# Minibinder mutations against a Paenibacillus DNA-packaging protein

The target was a DNA-packaging protein from Paenibacillus; the chain used may be one domain of it. Every structure and every binding change described here is a computational model's prediction, and none was observed in an experiment.

Target sequence: MPLEDEVLDLIKQRMGLQEPVLDGLIKSYMDEIRQRILNYTRQQVVPTGLKYTWMNMTLDLLKVREYNRPEVAALLGAEAVEVKIGDTSVKLGASPSFTADVIVTGYAADLRRYRRMGWQG

The binder was an 84-residue minibinder, mostly helical, with a strongly basic start and a lysine-rich end.

Starting design: QRRRRRRRLEREARRAFKKFYLAMLQAEAGGADVSSAYSRFKKLADKFLDAFERGDDKEAQKILAKLKKELKKFKAELKKKKAA

Predicted starting complex, target first:
């Protein structure tokens, strides 16, 4: 089973989802995180040892960008304090790349272990 | 043992990094400009990892303490704006 499919399944388990209704949205965020992981580690594919790291980074992105969805609100209630910072229903023009970049920095301790040195490693 | 101390330091750093970036992302979602806080966070996170990877655990611990202080300052700044 491809690692991407495993990560999608893990994310859906954490969200309590069984139907494919959000698969496209989740895969889009997984791809944004995948690109950052590959750029940071200089790998051609996400190493299997980063399976849960990839899942957690994507869940964090979902919590920030999709907090108004009922499926994501359940995650916030289970793991974090309720969202009360201003009017959180208003999304700012912040680029997805900024959000993903700051999450990458937060997981740098995990990602550096798989970093290849130089051009190809 | 030194190996045990280094694993604990790494765990503390991961927790602090996550706390800081979640605070910044939540603040940005609420309309705050977090560019300055992100620049400080990124600088300190990179410095911590550089020191940790070269085995300078004392310097890494100093930098982690600075990062935790910056997180407290950032949260305090957010409270002042929210209370206005």
């Amino acid at each position: 089973m491809p690692l991407e499919d495993e990560v999608l399944d893990l994310i859906k388990q954490r969200m309590g989802l069984q139907e494919p209704v959000l698969d496209g949205l989740i895969k889009s965020y997984m791809d944004e995180i995948r690109q950052r992981i590959l750029n940071y580690t200089r790998q051609q594919v996400v190493p299997t040892g980063l399976k849960y790291t990839w899942m957690n980074m994507t869940l964090d992105l979902l919590k920030v960008r999709e907090y108004n969805r009922p499926e994501v609100a359940a995650l916030l209630g289970a793991e974090a304090v309720e969202v009360k910072i201003g009017d959180t229903s208003v999304k700012l023009g912040a680029s997805p790349s900024f959000t993903a970049d700051v999450i990458v920095t937060g997981y740098a301790a995990d990602l550096r272990r798989y970093r290849r040195m130089g051009w190809q490693g | 043992q030194r190996r045990r101390r280094r694993r604990r330091l790494e765990r503390e750093a991961r927790r602090a990094f996550k706390k800081f970036y979640l605070a910044m992302l939540q603040a940005e979602a609420g309309g705050a400009d977090v560019s300055s806080a992100y620049s400080r966070f990124k600088k300190l996170a990179d410095k911590f990892l550089d020191a940790f990877e070269r085995g300078d655990d004392k310097e890494a611990q100093k930098i982690l303490a600075k990062l935790k202080k910056e997180l407290k300052k950032f949260k305090a700044e957010l409270k002042k704006k929210k209370a206005a």

The model could not place this starting design on the target with any confidence, so there was no trustworthy interface to reason from at the outset. Each mutant below was built on the best design so far and compared with it. Residues are numbered along each chain as shown.

## 1. Tyr38Ile

The first mutant, the starting design carrying Tyr38Ile, was predicted to match the best design so far in binding the target. The starting design therefore stayed in place.

Position 38 lies in the binder's helix 2. The mutation exchanged a large aromatic side chain with a hydroxyl for a smaller, purely greasy one. Neither version was placed confidently on the target, so no contacts could be compared. The result said little about what Tyr38 might do in a well-defined complex.

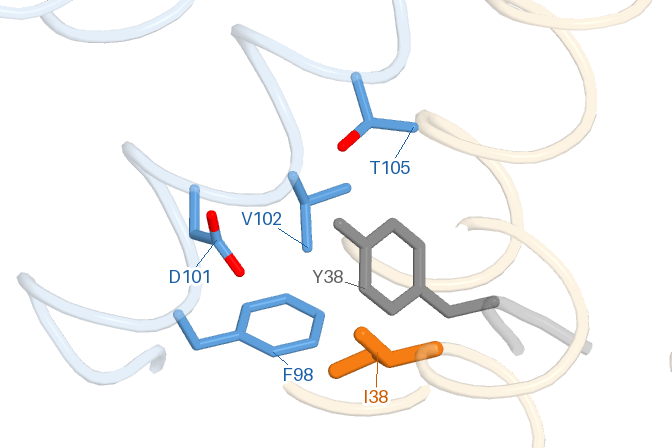
Close-up of Tyr38Ile, with the old side chain in gray, the new one in orange and the target's Phe98, Asp101, Val102 and Thr105 in blue. Only one of the repeated predictions is pictured each time, with dashes for its possible hydrogen bonds; a bond that most other predictions lack is treated as absent in the text.

## 2. Glu28Ile

The predicted verdict on Glu28Ile was improved binding, and this mutant became the best design so far.

Residue 28 sits in the binder's helix 1. With Glu28, the model had no dependable placement. With Ile28, it had one, and the new side chain rested against the target's Phe98. A likely reason is that a greasy side chain suits an aromatic neighbor better than a charged carboxylate does. From here on, contacts could be read from a modelled interface.

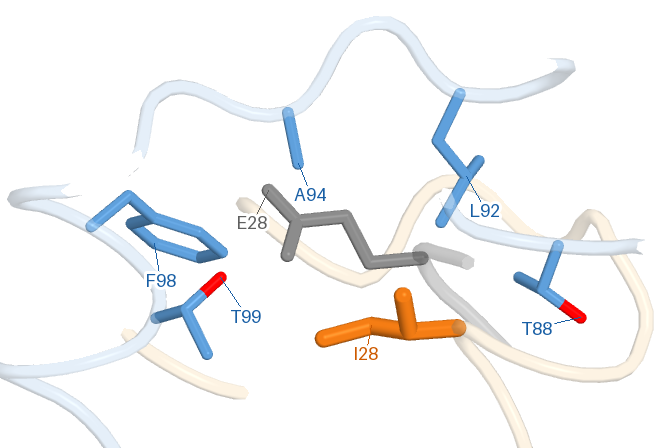
Close-up of Glu28Ile, with the target's Thr88, Leu92, Ala94, Phe98 and Thr99.

## 3. Tyr38Ala

The predicted interaction between the target and the Tyr38Ala variant suffered, so the mutation was not kept.

With a placed complex, the role of Tyr38 was visible. It lay against the target's Phe98, Asp101, Val102 and Thr105, and its side chain hydrogen-bonded to the backbone of Asp101 and to Thr105. In the alanine mutant the confident placement was gone. Alanine has neither the ring nor the hydroxyl, which probably explains the loss, though this mutant could not say which of the two mattered more.

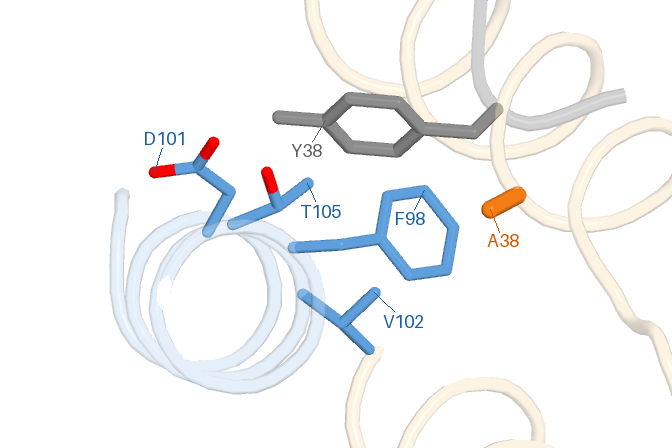
Close-up of Tyr38Ala, with the target's Phe98, Asp101, Val102 and Thr105.

## 4. Arg14Met

Adding Arg14Met to the binder was predicted to make binding weaker, and the best design so far was unchanged.

Arg14, in helix 1, touched the target's Ala109 and Asp110 and formed a salt bridge with Asp110. It also sat close to the target's Arg113, a neighbor of the same charge. Methionine kept a long side chain but removed the positive charge, and the confident placement disappeared. The inference is that the attraction to Asp110 outweighed any repulsion from Arg113.

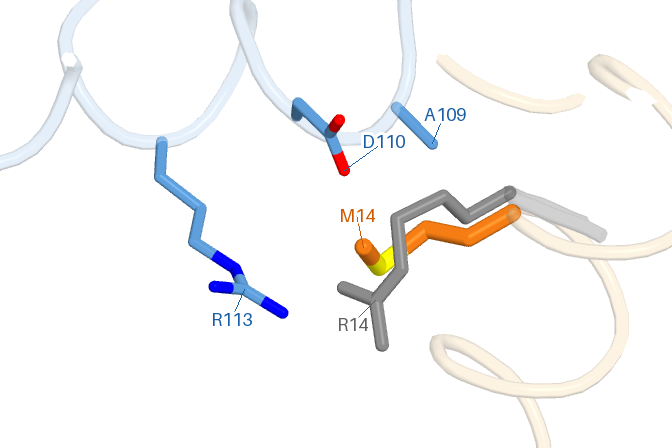
Close-up of Arg14Met, with the target's Ala109, Asp110 and Arg113.

## 5. Phe52Met

For the mutation Phe52Met, the predicted binding call was unchanged relative to the best design so far, which was retained.

Phe52, in helix 2, lay against the target's Arg112. Met52 made no lasting contact with the target. Losing the aromatic ring therefore cost nothing noticeable in the prediction, which suggests that this particular contact contributed little.

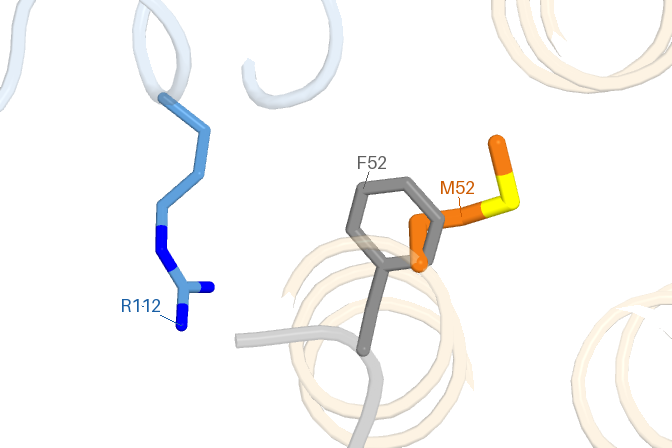
Close-up of Phe52Met, with the target's Arg112.

## 6. Leu49Tyr

The binder carrying Leu49Tyr was predicted to perform about as well as the best design so far, so it did not replace it.

Leu49, in helix 2, sat against the target's Ala108 and Arg112. Tyr49 kept Arg112 but met Ala109 in place of Ala108. Elsewhere, the binder's Lys42 gained contact with the target's Thr105, while Arg14 lost its packing against Asp110 and Phe17 lost Gly106 and Ala109. These gains and losses may have offset one another. Either way, the larger polar aromatic was tolerated without a predicted benefit.

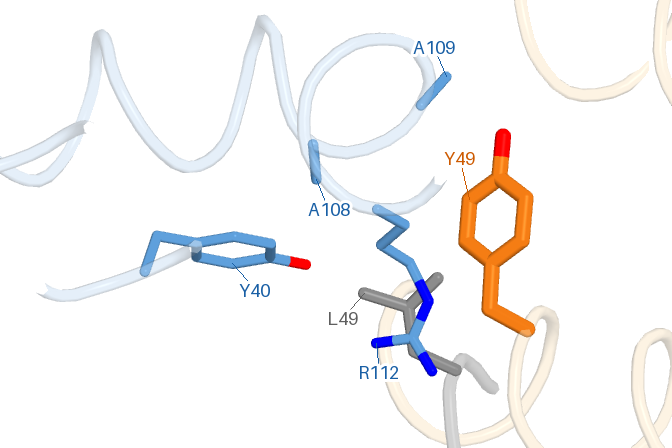
Close-up of Leu49Tyr, with the target's Tyr40, Ala108, Ala109 and Arg112.

## 7. Lys82Asn

The predicted verdict on Lys82Asn was unchanged binding, and the best design so far stood.

Position 82 is near the end of helix 3. Neither the original lysine nor the new asparagine held a stable contact with the target, so removing this charge had little to disturb. Two contacts did appear elsewhere: the binder's Lys42 against the target's Thr105, and a salt bridge from the binder's Asp50 to the target's Arg112. Neither came with a predicted improvement.

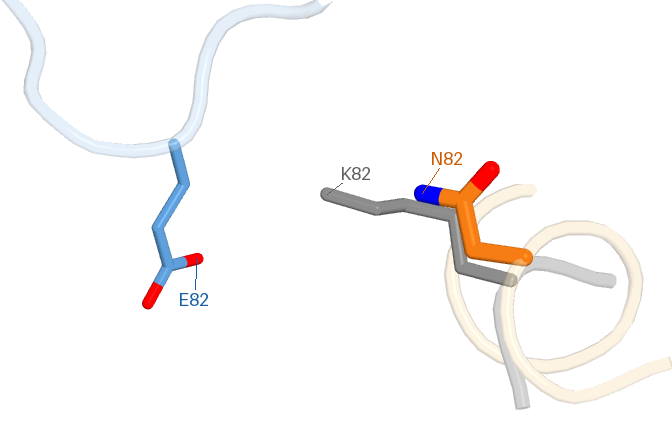
Close-up of Lys82Asn, with the target's Glu82.

## 8. Leu22Arg

The predicted interaction between the target and the Leu22Arg variant benefited, and this mutant became the best design so far, keeping Ile28.

Leu22, in helix 1, had no steady contact with the target. Arg22 made only a light one, with the target's Tyr107. The mutation replaced a greasy side chain with a long, positively charged one, but so slight a contact did not account for the improvement. The reason remained open.

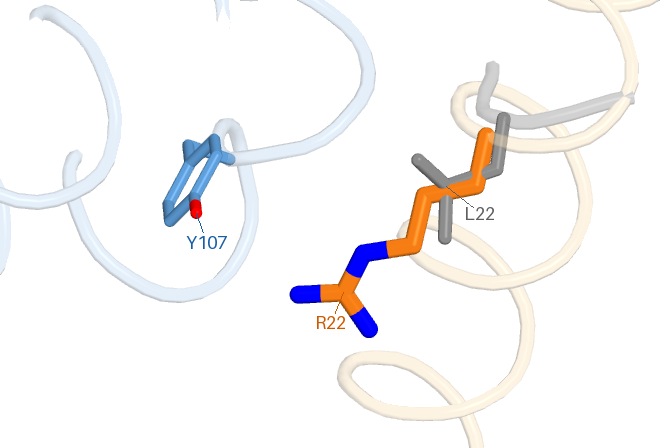
Close-up of Leu22Arg, with the target's Tyr107.

## 9. Gly31Phe

Adding Gly31Phe to the binder was predicted to make binding far weaker, and the mutation was dropped.

Gly31 lies in the loop after helix 1 and had no steady contact with the target. Once phenylalanine replaced it, the model no longer placed the complex confidently. Since the glycine had no target contact to lose, the contacts do not explain the size of the drop. Putting the bulkiest kind of greasy side chain where there had been none may have disturbed the loop, but that is only a guess.

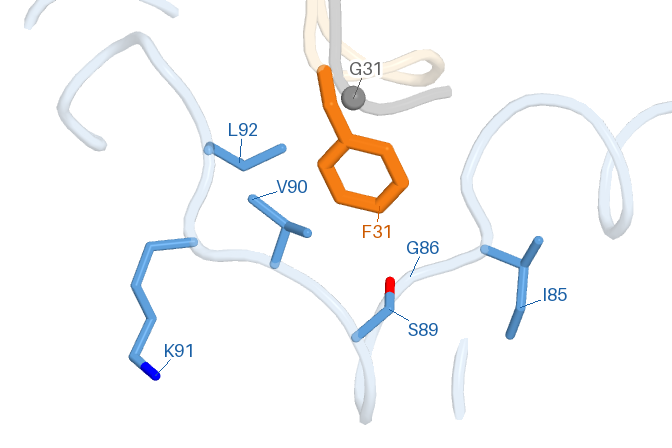
Close-up of Gly31Phe, with the target's Ile85, Gly86, Ser89, Val90, Lys91 and Leu92.

## 10. Lys18Asn

For the mutation Lys18Asn, the predicted binding call was weakened relative to the best design so far, which was kept.

Lys18, in helix 1, lay against the target's Tyr107 and formed a salt bridge with Asp110. Asn18 held neither. Nearby, the binder's Phe17 lost contact with the target's Gly106 and Ala108, and Tyr21 lost its hydrogen bond to Tyr107. New contacts formed from the binder's Leu25 to Asp60, Ile28 to Val64 and Lys82 to Glu82, but they did not make up the predicted loss. Asparagine is shorter and uncharged, so it probably could not replace lysine opposite Asp110.

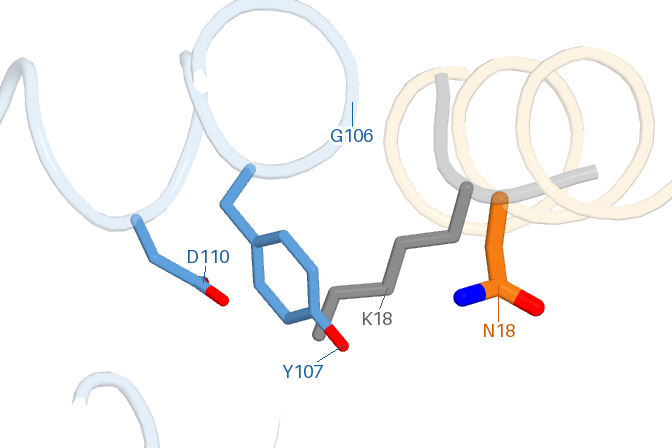
Close-up of Lys18Asn, with the target's Gly106, Tyr107 and Asp110.

## 11. Phe17Leu

The binder carrying Phe17Leu was predicted to underperform the best design so far, and Phe17 was retained.

Phe17, in helix 1, rested on a patch of small target residues: Gly106, Ala108 and Ala109. Leu17 stayed greasy but only grazed Gly106 and Ala109, and it lost Ala108. The smaller side chain probably covered this patch less well.

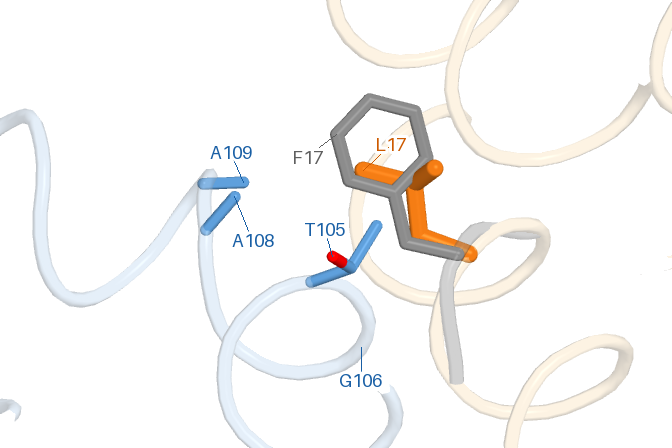
Close-up of Phe17Leu, with the target's Thr105, Gly106, Ala108 and Ala109.

## 12. Tyr21Phe

The predicted verdict on Tyr21Phe was improved binding, and the mutant became the best design so far.

Tyr21, in helix 1, had hydrogen bonds to the target's Asp60 and Tyr107 and lay against Asp60, Ile103, Gly106 and Tyr107. Phe21 gave up the hydrogen bonds, kept Ile103, Gly106 and Tyr107, and added Val102. The mutation removed only a hydroxyl, so the inference is that this polar group was worth less here than its hydrogen bonds suggested.

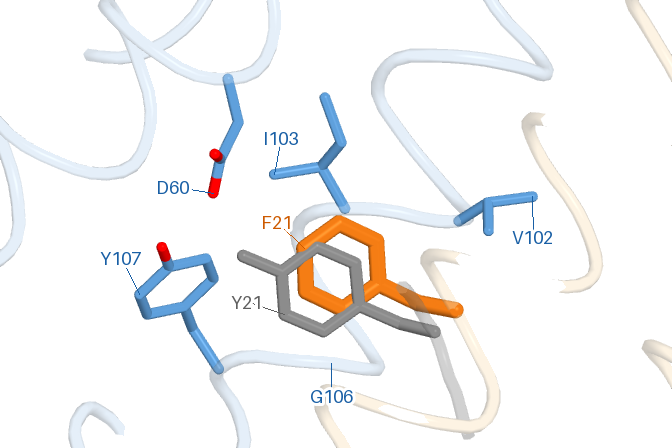
Close-up of Tyr21Phe, with the target's Asp60, Val102, Ile103, Gly106 and Tyr107.

## 13. Phe17Tyr

The predicted interaction between the target and the Phe17Tyr variant suffered badly, so Phe17 stayed.

As before, Phe17 lay over the target's Gly106, Ala108 and Ala109. Tyrosine kept the aromatic ring and added a hydroxyl, yet the confident placement was lost. The added polar group was probably unwelcome against this small, largely nonpolar patch.

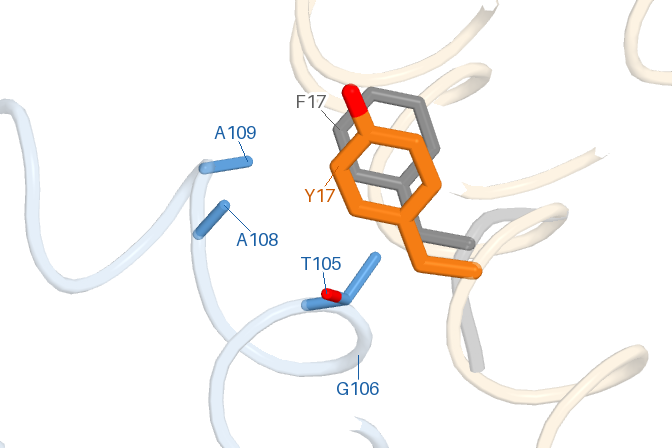
Close-up of Phe17Tyr, with the target's Thr105, Gly106, Ala108 and Ala109.

## 14. Ala45Val

Adding Ala45Val to the binder was predicted to make binding tighter, and the mutant became the best design so far.

Ala45, in helix 2, made only slight contact with the target's Thr105. Val45 settled against it more fully, as might be expected of a larger greasy side chain. Elsewhere, the binder's Arg22 gained a hydrogen bond to the target's Tyr107, while Phe17 lost its contact with Ala108.

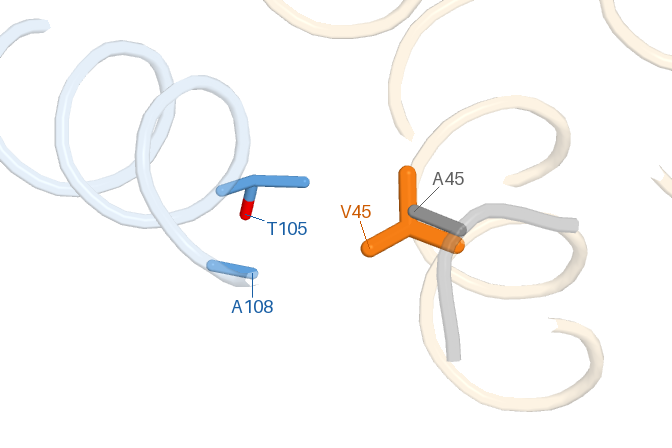
Close-up of Ala45Val, with the target's Thr105 and Ala108.

## 15. Ala29Ile

For the mutation Ala29Ile, the predicted binding call was unchanged relative to the best design so far, and the mutation was not carried forward.

Ala29, near the end of helix 1, brushed the target's Val83, Lys84 and Lys91. Ile29 reached Val64, Tyr67 and Val83 more firmly. Greasy contact with these residues looked favorable, yet it brought no predicted gain, and the contacts do not say why.

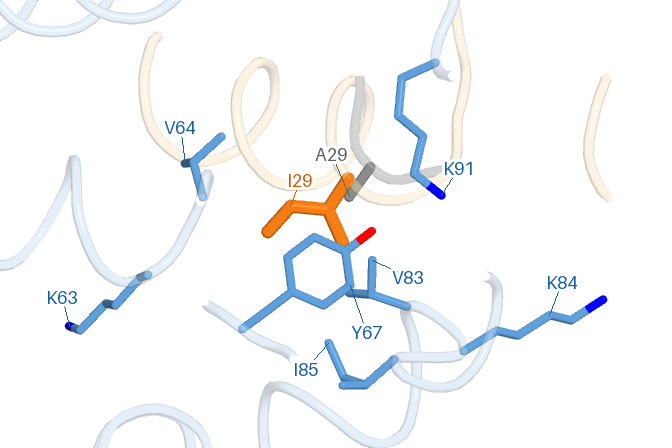
Close-up of Ala29Ile, with the target's Lys63, Val64, Tyr67, Val83, Lys84, Ile85 and Lys91.

## 16. Phe21Ala

The binder carrying Phe21Ala was predicted to outperform the best design so far, and it took that place.

Phe21 had lain against the target's Asp60, Val102, Ile103, Gly106 and Tyr107. Ala21 kept only Val102. Other contacts appeared, however: a hydrogen bond between the backbones of the binder's Lys18 and the target's Gly106, and contacts from the binder's Leu25 and Ile28 to Thr99. A smaller side chain may have let its neighbors sit better, which would also fit a hydroxyl being dispensable at this position.

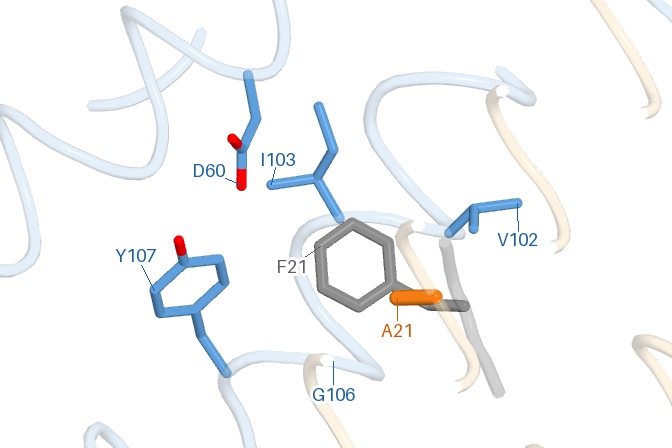
Close-up of Phe21Ala, with the target's Asp60, Val102, Ile103, Gly106 and Tyr107.

## 17. Phe17Met

The predicted verdict on Phe17Met was unchanged binding, so Phe17 was kept.

Phe17 now lay against the target's Gly106 and Ala109, and Met17 kept only Gly106. The binder's Arg14 also lost contact with Ala109, and the backbone hydrogen bond between Lys18 and Gly106 disappeared. Despite these losses the prediction held steady. Methionine is greasy and longer than leucine, which may be why it was better tolerated.

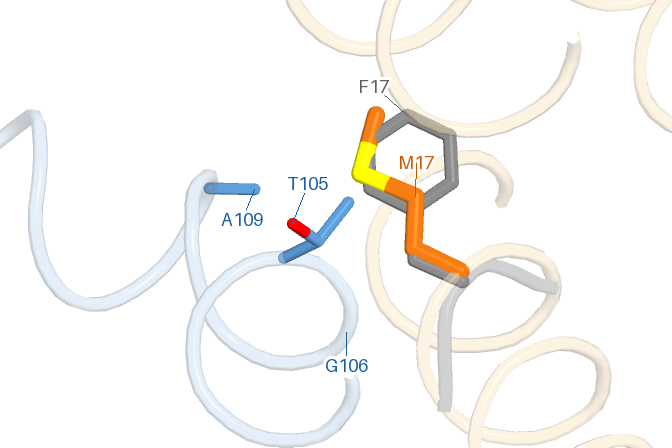
Close-up of Phe17Met, with the target's Thr105, Gly106 and Ala109.

## The final design

The best design overall was the mutant reached with Phe21Ala. Relative to the start it carried Tyr21Ala, Leu22Arg, Glu28Ile and Ala45Val. It was predicted to bind far better than the starting design, through a confidently modelled interface.

Final design: QRRRRRRRLEREARRAFKKFARAMLQAIAGGADVSSAYSRFKKLVDKFLDAFERGDDKEAQKILAKLKKELKKFKAELKKKKAA

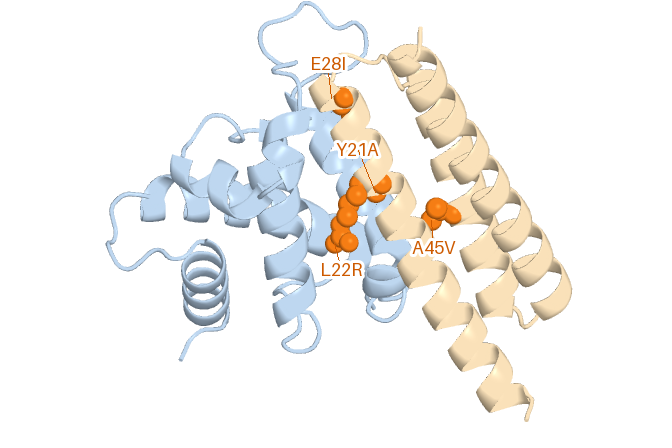
The whole final complex, with the target in pale blue, the binder in pale orange and the side chains that differ from the start as orange spheres.

## What this target wants from a binder

The predictions favored two binder helices laid against the target, with greasy contacts in the middle and charged pairs around them.

On helix 1, position 28 favored a greasy side chain near the target's Phe98 and Thr99. Position 17 favored a large nonpolar one over Gly106 and Ala109: phenylalanine and methionine scored alike, leucine was worse and tyrosine much worse. Position 21 favored a small residue, with alanine ahead of phenylalanine and phenylalanine ahead of tyrosine. Positive charge was favored at 14 and 18, facing Asp110. Arginine was also favored at 22; in the final model it paired with Asp60 and hydrogen-bonded to Tyr107, although its contacts were slight when it was introduced.

On helix 2, Tyr38 deserved protection once the complex was placed, and valine at 45 suited Thr105. The final model also paired the binder's Glu10 with Arg113, and Asp50 and Glu53 with Arg112. Those acidic residues were never mutated, so their value is only suggested.

The predictions advised against a hydroxyl at 17, loss of charge at 14 or 18, and phenylalanine at loop position 31. Positions 29, 49, 52 and 82 tolerated the single change tried at each, which makes them weaker places to look for gains. More contact did not reliably mean better predicted binding: Ala29Ile added contacts without benefit, while Phe21Ala gave several up and still improved.